# Shaping a minibinder for a DUF4177 protein

The surface covered by this binder consisted of a helix, several strands and nearby loops on a DUF4177 domain-containing protein from Alphaproteobacteria. The sequence shown may be just one domain of that protein.

Target sequence: MPLYEYKVLPAPTRGRKAPGVKTPEARFALGVEDLLNDMARAGWEYLRTDILPSEERQGLTSTHTVYRSVAVFRREVMVPGTDQTTAADTTPDAAPLPPRSSDMIEID

Starting binder, 71 residues: MTEEEAEEILDLAREQGKPPAADYYEPYFKAALANGGNFDNVPMSDQEKGNFGMFYLHIKTELKKKKAAAQ

A model of the two together, with the target as the first chain:
């Protein structure tokens, strides 16, 4: 039975400039794509985006709730004496999330 | 972005069980609509841009899936 460890990262704060990519939204999508591909190179599988409440300080004496978007990843933990074969596999479900419909961020 | 598009996005976020997040971001949609439907003119910190961007991207993806399934 495989074990997984999870990693949760905050939304990227910067988009990436590229030729022909002119809107802030499209640049942000490229930044997200970069994050996903960097994590894939480190062996992490993207699972989902969550939108979670976070109570944060506003000034010295007050707080407020901010809704943070996070990306959740997993990777298999290698446990001695169980199963090593999946570490070399590329699962069909490991495809980058945004390109399934091939057109995730097309805004004006 | 159009007013209809903004309503669809916020409505879907509420349907998916994210009503407080939709309510939190609704003023950002209204500000963009007041300035030509463009989020460039909405003042946001870098952290807010990331949080909003991922929210918007996530819900738009779900909306596109919903419309494709309803074919």
């Amino acid at each position: 039975m495989p074990l997984y460890e999870y990693k949760v990262l905050p939304a990227p704060t910067r988009g990436r400039k590229a030729p022909g990519v002119k809107t802030p939204e499209a640049r942000f999508a490229l930044g997200v794509e970069d994050l996903l591909n960097d994590m894939a190179r480190a062996g992490w599988e993207y699972l989902r985006t969550d939108i979670l409440p976070s109570e944060e300080r506003q000034g010295l004496t007050s707080t407020h709730t901010v809704y943070r978007s996070v990306a959740v990843f997993r990777r298999e933990v290698m446990v001695p004496g169980t199963d090593q074969t999946t570490a070399a596999d590329t699962t069909p479900d490991a495809a980058p999330l945004p390109p399934r419909s091939s057109d995730m961020i097309e805004i004006d | 972005m159009t007013e209809e598009e903004a309503e669809e996005i916020l409505d879907l976020a509420r349907e998916q069980g994210k009503p407080p997040a939709a309510d939190y971001y609704e003023p950002y949609f209204k500000a963009a609509l007041a300035n030509g439907g463009n989020f460039d003119n909405v003042p946001m910190s870098d952290q807010e841009k990331g949080n909003f961007g991922m929210f918007y991207l996530h819900i738009k993806t779900e909306l596109k899936k919903k419309k494709a399934a309803a074919q």

Nothing was measured at the bench: every structure and outcome here came from computational prediction. Each variant was built on the best design so far, called the template, and compared with it. All changes were made in the binder.

## Variant 1: N51D

The N51D variant's predicted grip on the target was tighter than before. The starting binder had no reliable placement, but now D51, in helix 3, lay against target R68 and formed a salt bridge with it. It also made hydrogen bonds with target S69, involving the backbone of each partner. Aspartate is nearly the size of asparagine, so the new negative charge beside an arginine was the likely benefit. This variant became the template.

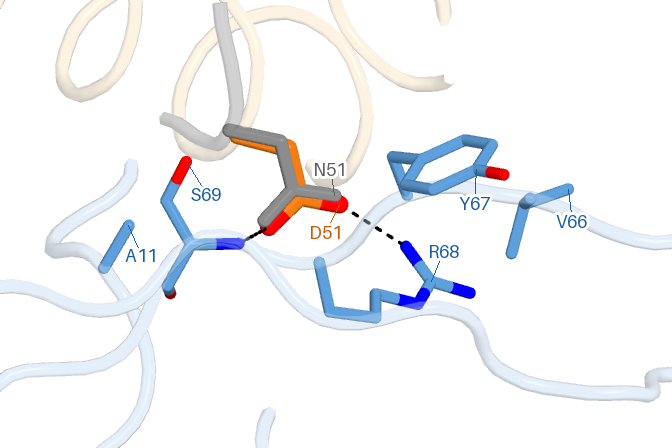
N51D near target Y67, R68 and S69, with the old side chain gray, the new one orange and target residues blue. These views use one predicted model apiece and draw its polar contacts as dashes; the text goes by what most predictions agree on, which may be fewer bonds.

## Variant 2: P20I and Q47R

With P20I and Q47R, affinity was estimated to be far lower than the template's. P20, in helix 2, had rested on target Y67, and Q47, in helix 3, on target R68. The variant could not be placed confidently. Two arginines side by side may have repelled each other, though losing the rigid proline could also have mattered. Neither change was kept.

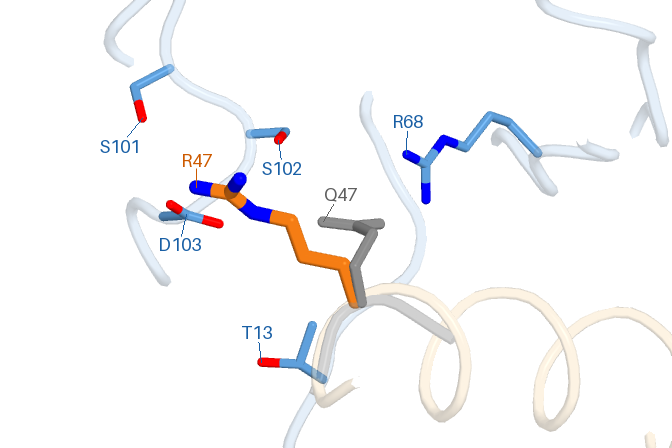
Q47R near target T13 and R68, with the variant overlaid on the template's pose.

## Variant 3: M54I and Y56L

The variant with M54I and Y56L was predicted to bind much less tightly than the template. M54 had reached from helix 3 into a largely hydrophobic patch formed by target A11, F28, V32, T49, S69 and A71, whereas Y56 only grazed target E25. No dependable pose remained. Branched isoleucine may have fitted the patch less well than flexible methionine, but its effect was not isolated. Both changes were dropped.

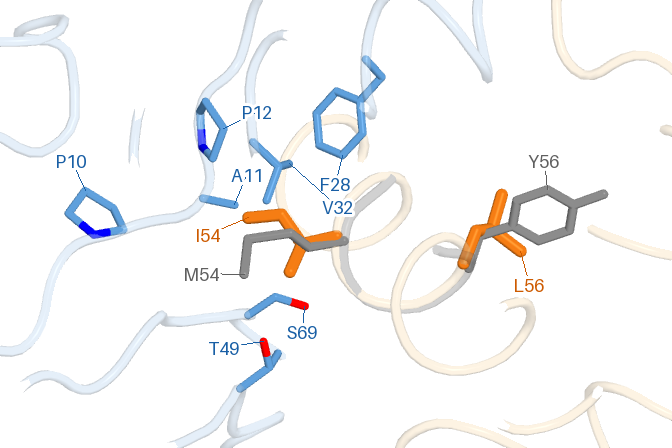
M54I and Y56L near target A11, F28, V32, T49 and S69, overlaid on the template's pose.

## Variant 4: F55M, L57Y and K60Y

Computed affinity after F55M, L57Y and K60Y stood far below the template's. All three sat in helix 3, where F55 had touched target I51, L57 had covered target A29 and V32, and K60 had no consistent partner. The binding arrangement became uncertain, perhaps because two hydrophobic contacts were reshaped at once. The template stayed.

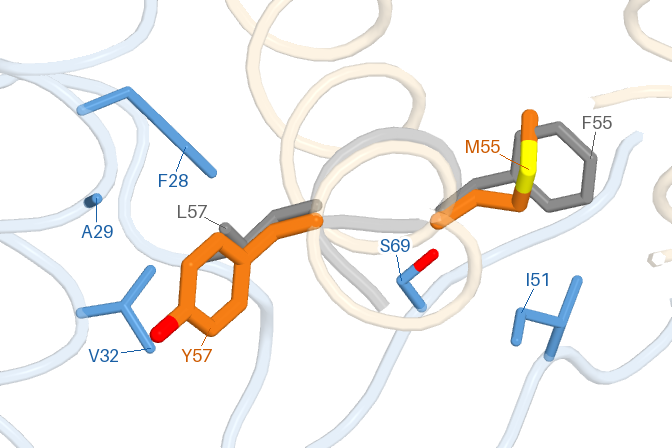
L57Y and F55M near target F28, A29, V32 and I51, overlaid on the template's pose.

## Variant 5: D40E, K49M, G53F and K64R

The set D40E, K49M, G53F and K64R was predicted to outperform the template. Loop residue 40 went from brushing target P24 to packing against it. In helix 3, K49 and G53 had scarcely reached target F28; now M49 lay on target T13 and R14, and F53 on target P24, E25 and F28. R64 met target D103, where the lysine had lacked a steady contact. Binder F39 also gained target E25, while binder L57 lost target V32.

Broader packing plausibly explained the gain, although no single change could be credited. All four were carried forward.

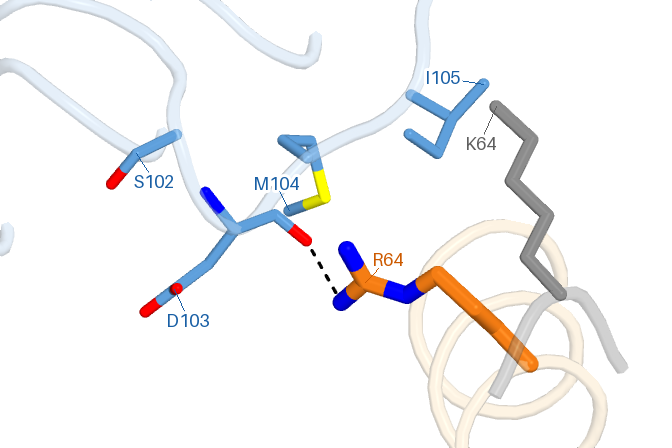
K64R near target S102, D103, M104 and I105.

## Variant 6: Q47M and F53N

With Q47M and F53N, the modelled grip was much looser than before. Q47 had leaned on target R68 and F53 on target P24, E25 and F28, but the variant had no trustworthy pose. A small polar asparagine probably could not replace the aromatic ring's packing, though Q47M may have contributed. The pair was discarded.

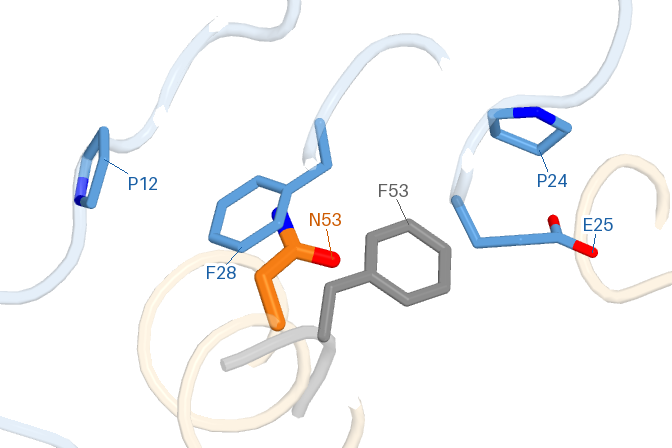
F53N near target P24, E25 and F28, overlaid on the template's pose.

## Variant 7: A21P

The A21P variant's affinity was estimated to be lower than the template's. A21, in helix 2, had touched target Y67, whereas the proline had no steady partner. Binder Y25 lost its packing and hydrogen bond to target Y67, and binder H58 left target T49. In exchange, binder P20 reached target I51, binder Y24 hydrogen-bonded to the backbone of target Y67, and binder Q47 to target R68. Proline restricts the backbone and seemed here to shift the binder unfavorably. The template was unchanged.

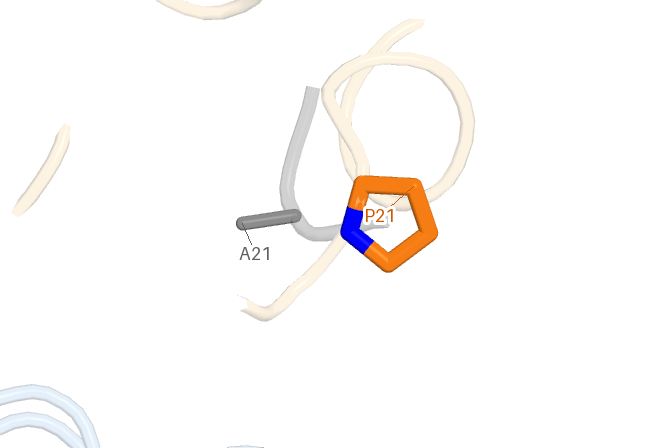
A21P, with the old binder overlaid on the new pose and no target residue near enough to draw.

## Variant 8: A21L, E40K, D46A and L57Q

The variant with A21L, E40K, D46A and L57Q was predicted to bind far less tightly than the template. A21 had contacted target Y67, E40 target P24, and L57 target F28 and A29, while D46 only skimmed target T13. No convincing complex emerged. Reversing the charge at 40 and putting a polar amide on a hydrophobic patch at 57 were both plausible causes. None of the four was retained.

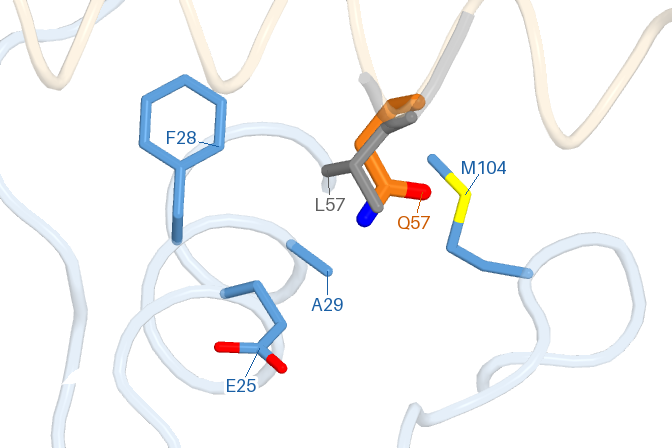
L57Q near target E25, F28 and A29, overlaid on the template's pose.

## Variant 9: A21P, L57M and K60R

Predicted affinity after A21P, L57M and K60R fell far below the template's. A21 had lain on target Y67 and L57 on target F28 and A29, while K60 had no lasting contact. The new placement was unreliable. A21P alone had cost less on this same template, suggesting that one or both helix 3 changes added to the loss, chemically mild as they were. The template stayed.

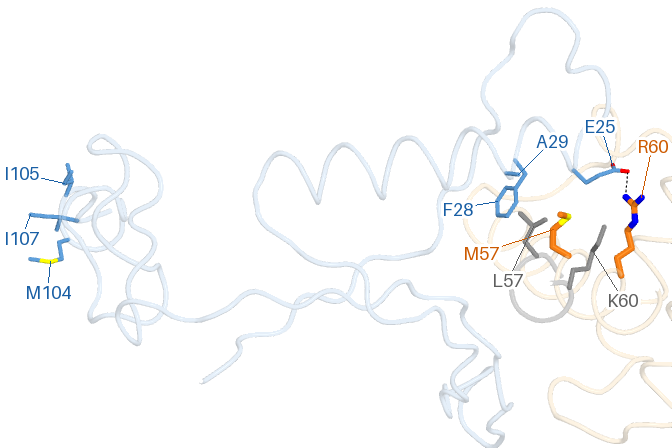
L57M and K60R near target E25, F28, A29 and M104.

## Variant 10: Y24T and D46I

The pair Y24T and D46I was predicted to underperform the template by a wide margin. Y24, in helix 2, had spread over target V66 and Y67, and D46, in helix 3, had hardly met target T13. The variant found no secure position. Threonine offers much less surface than tyrosine, which may explain this, but D46I was not tested separately. Both were set aside.

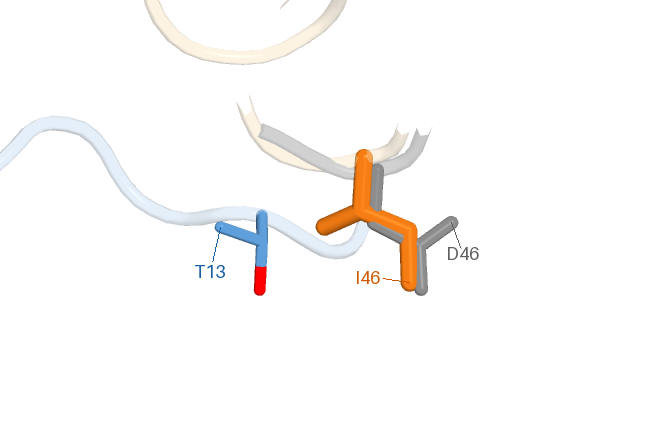
D46I near target T13, overlaid on the template's pose.

## Variant 11: P20E and Y25F

With P20E and Y25F, the predicted grip was tighter than before. Both helix 2 positions packed against target Y67 before and after. Removing the tyrosine hydroxyl cost a hydrogen bond to the backbone of target Y67, so that bond was evidently dispensable here. The contacts did not explain the gain. Both changes entered the template.

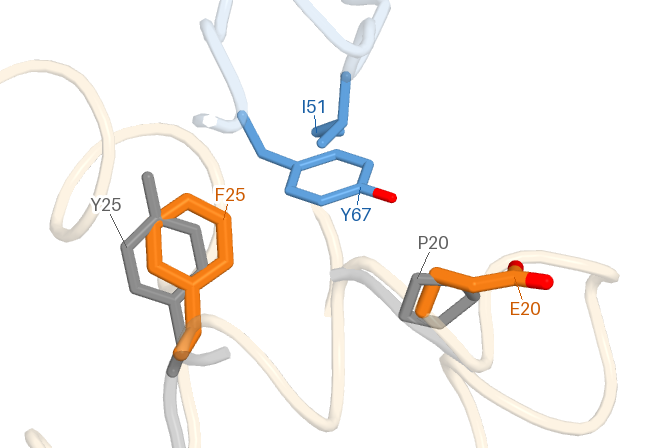
Y25F and P20E near target I51 and Y67.

## Variant 12: A21P

On the updated template, the A21P variant's affinity was estimated to be about unchanged. The proline kept alanine's contact with target Y67 and added target I51, while binder K18 lost its contact with that isoleucine. Gain and loss may have cancelled. The contrast with variant 7 suggested that proline's effect depended on the neighboring binder residues. The change was not adopted.

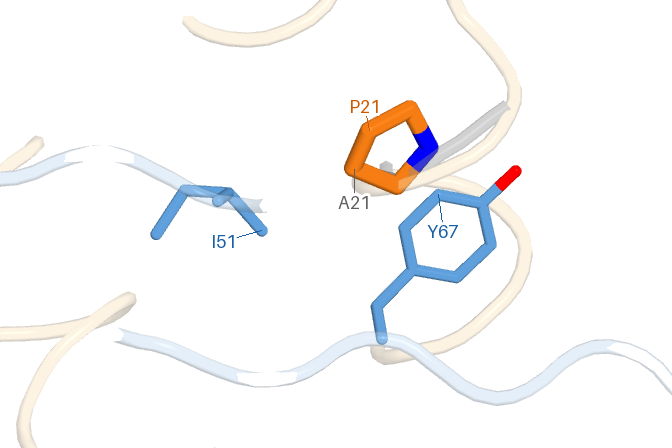
A21P near target I51 and Y67.

## Variant 13: F39Y, E40R, D51Y and F55Y

The variant with F39Y, E40R, D51Y and F55Y was predicted to bind much less tightly than the template. Loop residues F39 and E40 had touched target E25 and P24, respectively, D51 had engaged target R68 and S69, and F55 had rested on target I51. No credible pose survived. Tyrosine at 51 could not form the salt bridge, a likely cost, although the other three changes clouded the attribution. All were dropped.

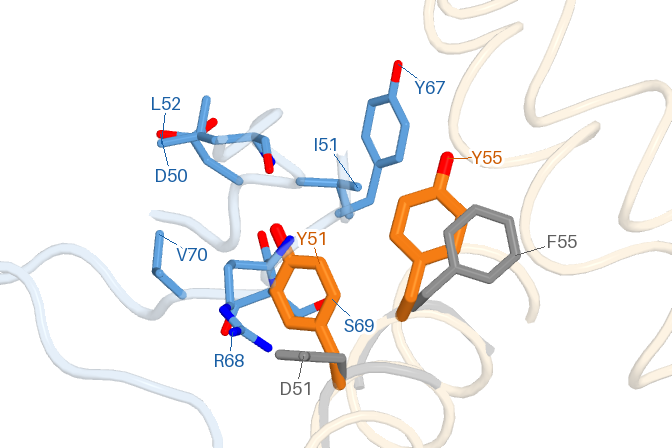
D51Y and F55Y near target I51, R68 and S69, overlaid on the template's pose.

## Variant 14: Q47T and M54T

Modelled affinity after Q47T and M54T stood far below the template's. Q47 had packed against target R68, but T47 only brushed it and target T13. T54 kept methionine's contacts with target A11, F28 and S69 but lost target T49 and A71. The shorter side chains probably left the interface underfilled. The template stayed.

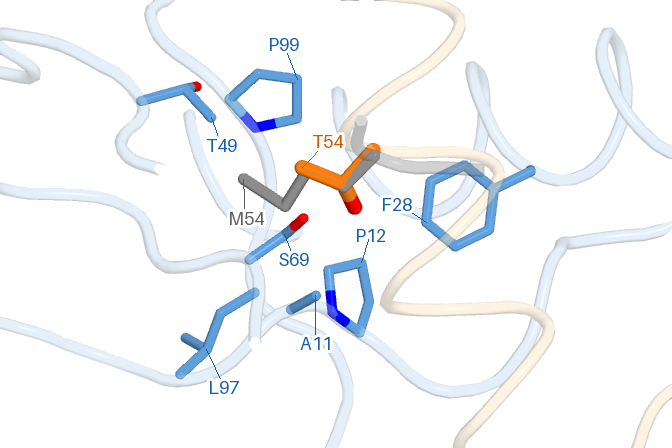
M54T near target A11, F28, T49 and S69.

## Variant 15: D51N and M54F

Together, D51N and M54F were predicted to fall far short of the template. N51 kept the packing on target R68 and the hydrogen bonds with target S69, but not the salt bridge. F54 added target V32 and V70 to methionine's partners, while binder Q47 lost target R68 and binder M49 lost target T13. Wider contact at 54 thus did not rescue the pair. The missing charge, consistent with variant 1, or crowding by the ring could have been responsible. Neither change was kept.

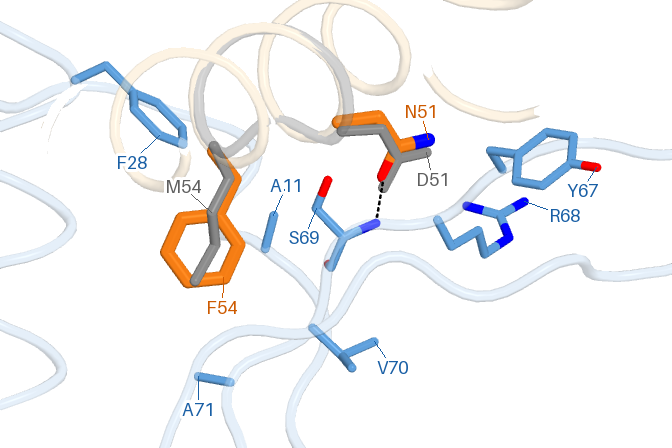
M54F and D51N near target A11, F28, R68, S69, V70 and A71.

## Variant 16: Q47E

The Q47E variant's computed grip was no tighter or looser than before. Glutamine had packed against target R68, whereas glutamate only grazed it and target T13. No salt bridge appeared, so placing an acid near an arginine did not guarantee a gain. Q47 was retained.

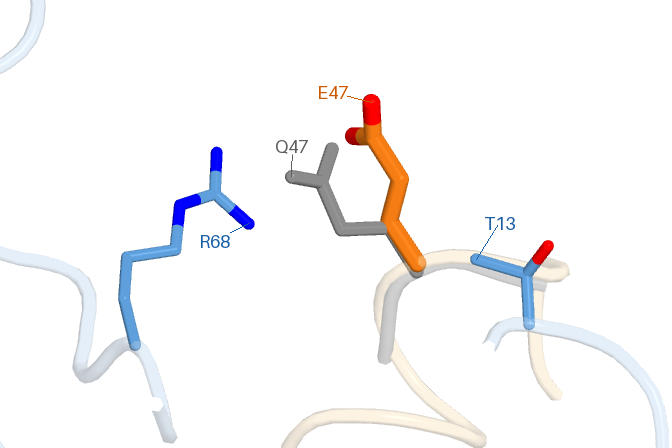
Q47E near target T13 and R68.

## Variant 17: T61I

The T61I variant's affinity was estimated to be close to the template's. In helix 3, T61 had just reached target I105; I61 packed against target E106, and binder Q47 gained a hydrogen bond to target R68. Contact near the target's chain end, which may be mobile, apparently added little. T61 stayed.

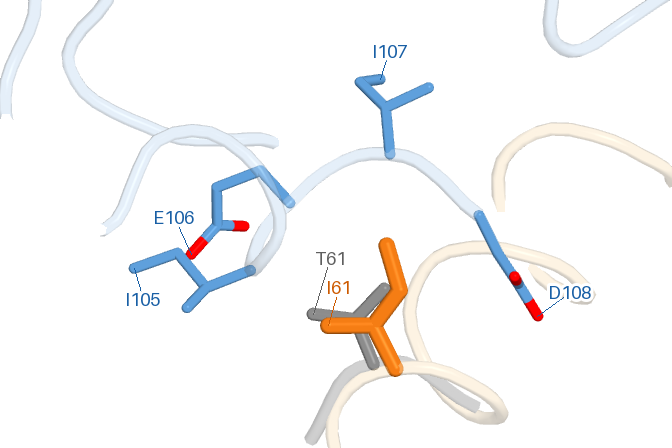
T61I near target I105, E106 and I107.

## Variant 18: K18L, A21P and Y28F

The variant with K18L, A21P and Y28F was predicted to bind more tightly than the template. Loop residue L18 touched target I51, as lysine had, and P21 added target I51 to alanine's contact with target Y67. Binder position 28, in helix 2, had no steady target partner before or after.

A21P alone had been neutral on this template and had cost K18 its contact. Leucine may have let both positions pack on the hydrophobic isoleucine, though an indirect effect of Y28F remained possible. All three changes were kept.

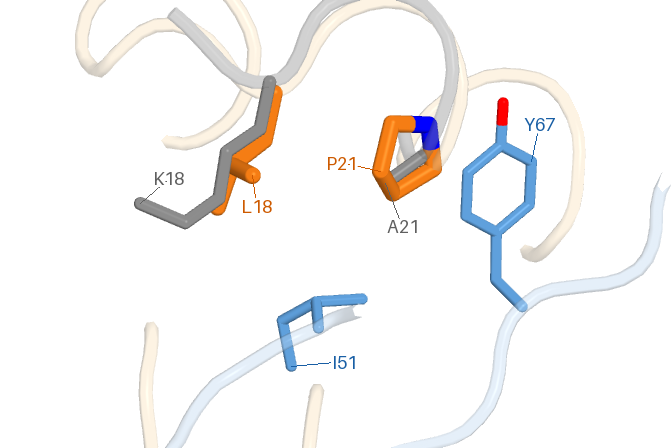
A21P and K18L near target I51 and Y67.

## The resulting design

Variant 18 was the best overall, with a confidently modelled interface and a predicted standing far above the start. It carried K18L, P20E, A21P, Y25F, Y28F, D40E, K49M, N51D, G53F and K64R.

Final sequence: MTEEEAEEILDLAREQGLPEPADYFEPFFKAALANGGNFENVPMSDQEMGDFFMFYLHIKTELRKKKAAAQ

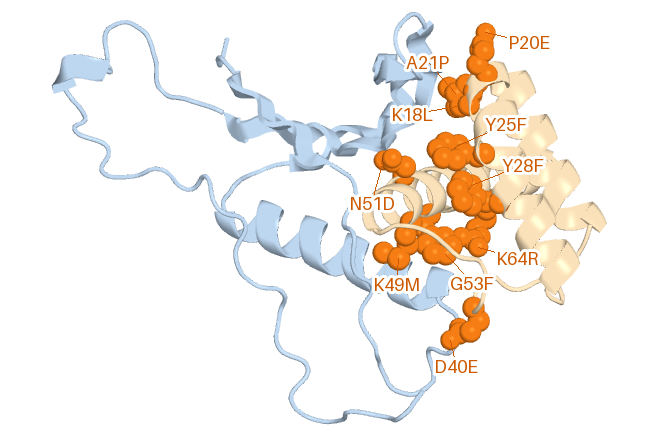
The whole final complex, with the target pale blue, the binder pale orange and side chains that differ from the start as orange spheres.

## What this target wants from a binder

The predictions favored an interface centered on helix 3. The clearest preference was for aspartate at binder position 51, paired with target R68 and hydrogen-bonded to target S69. Around it they favored nonpolar packing: flexible M54 between the target's helix and strands, aromatic F53 on target P24, E25 and F28, L57 on target F28 and A29, F55 on target I51, and M49 on target T13 and R14.

On the strands, they favored binder L18 and P21 against target I51, with binder E20, P21 and the rings of Y24 and F25 around target Y67. In the binder's loop, F39 rested on target E25, and E40 formed a salt bridge with target R27 in the final model.

The predictions disfavored variants that removed the acid at 51, replaced M54 or L57, shrank the rings at 24 or 53, or put positive charge at 40 or 47. These warnings came from combined changes, so the blame at each position remained an inference. Proline at 21 was favored only in the company of other changes.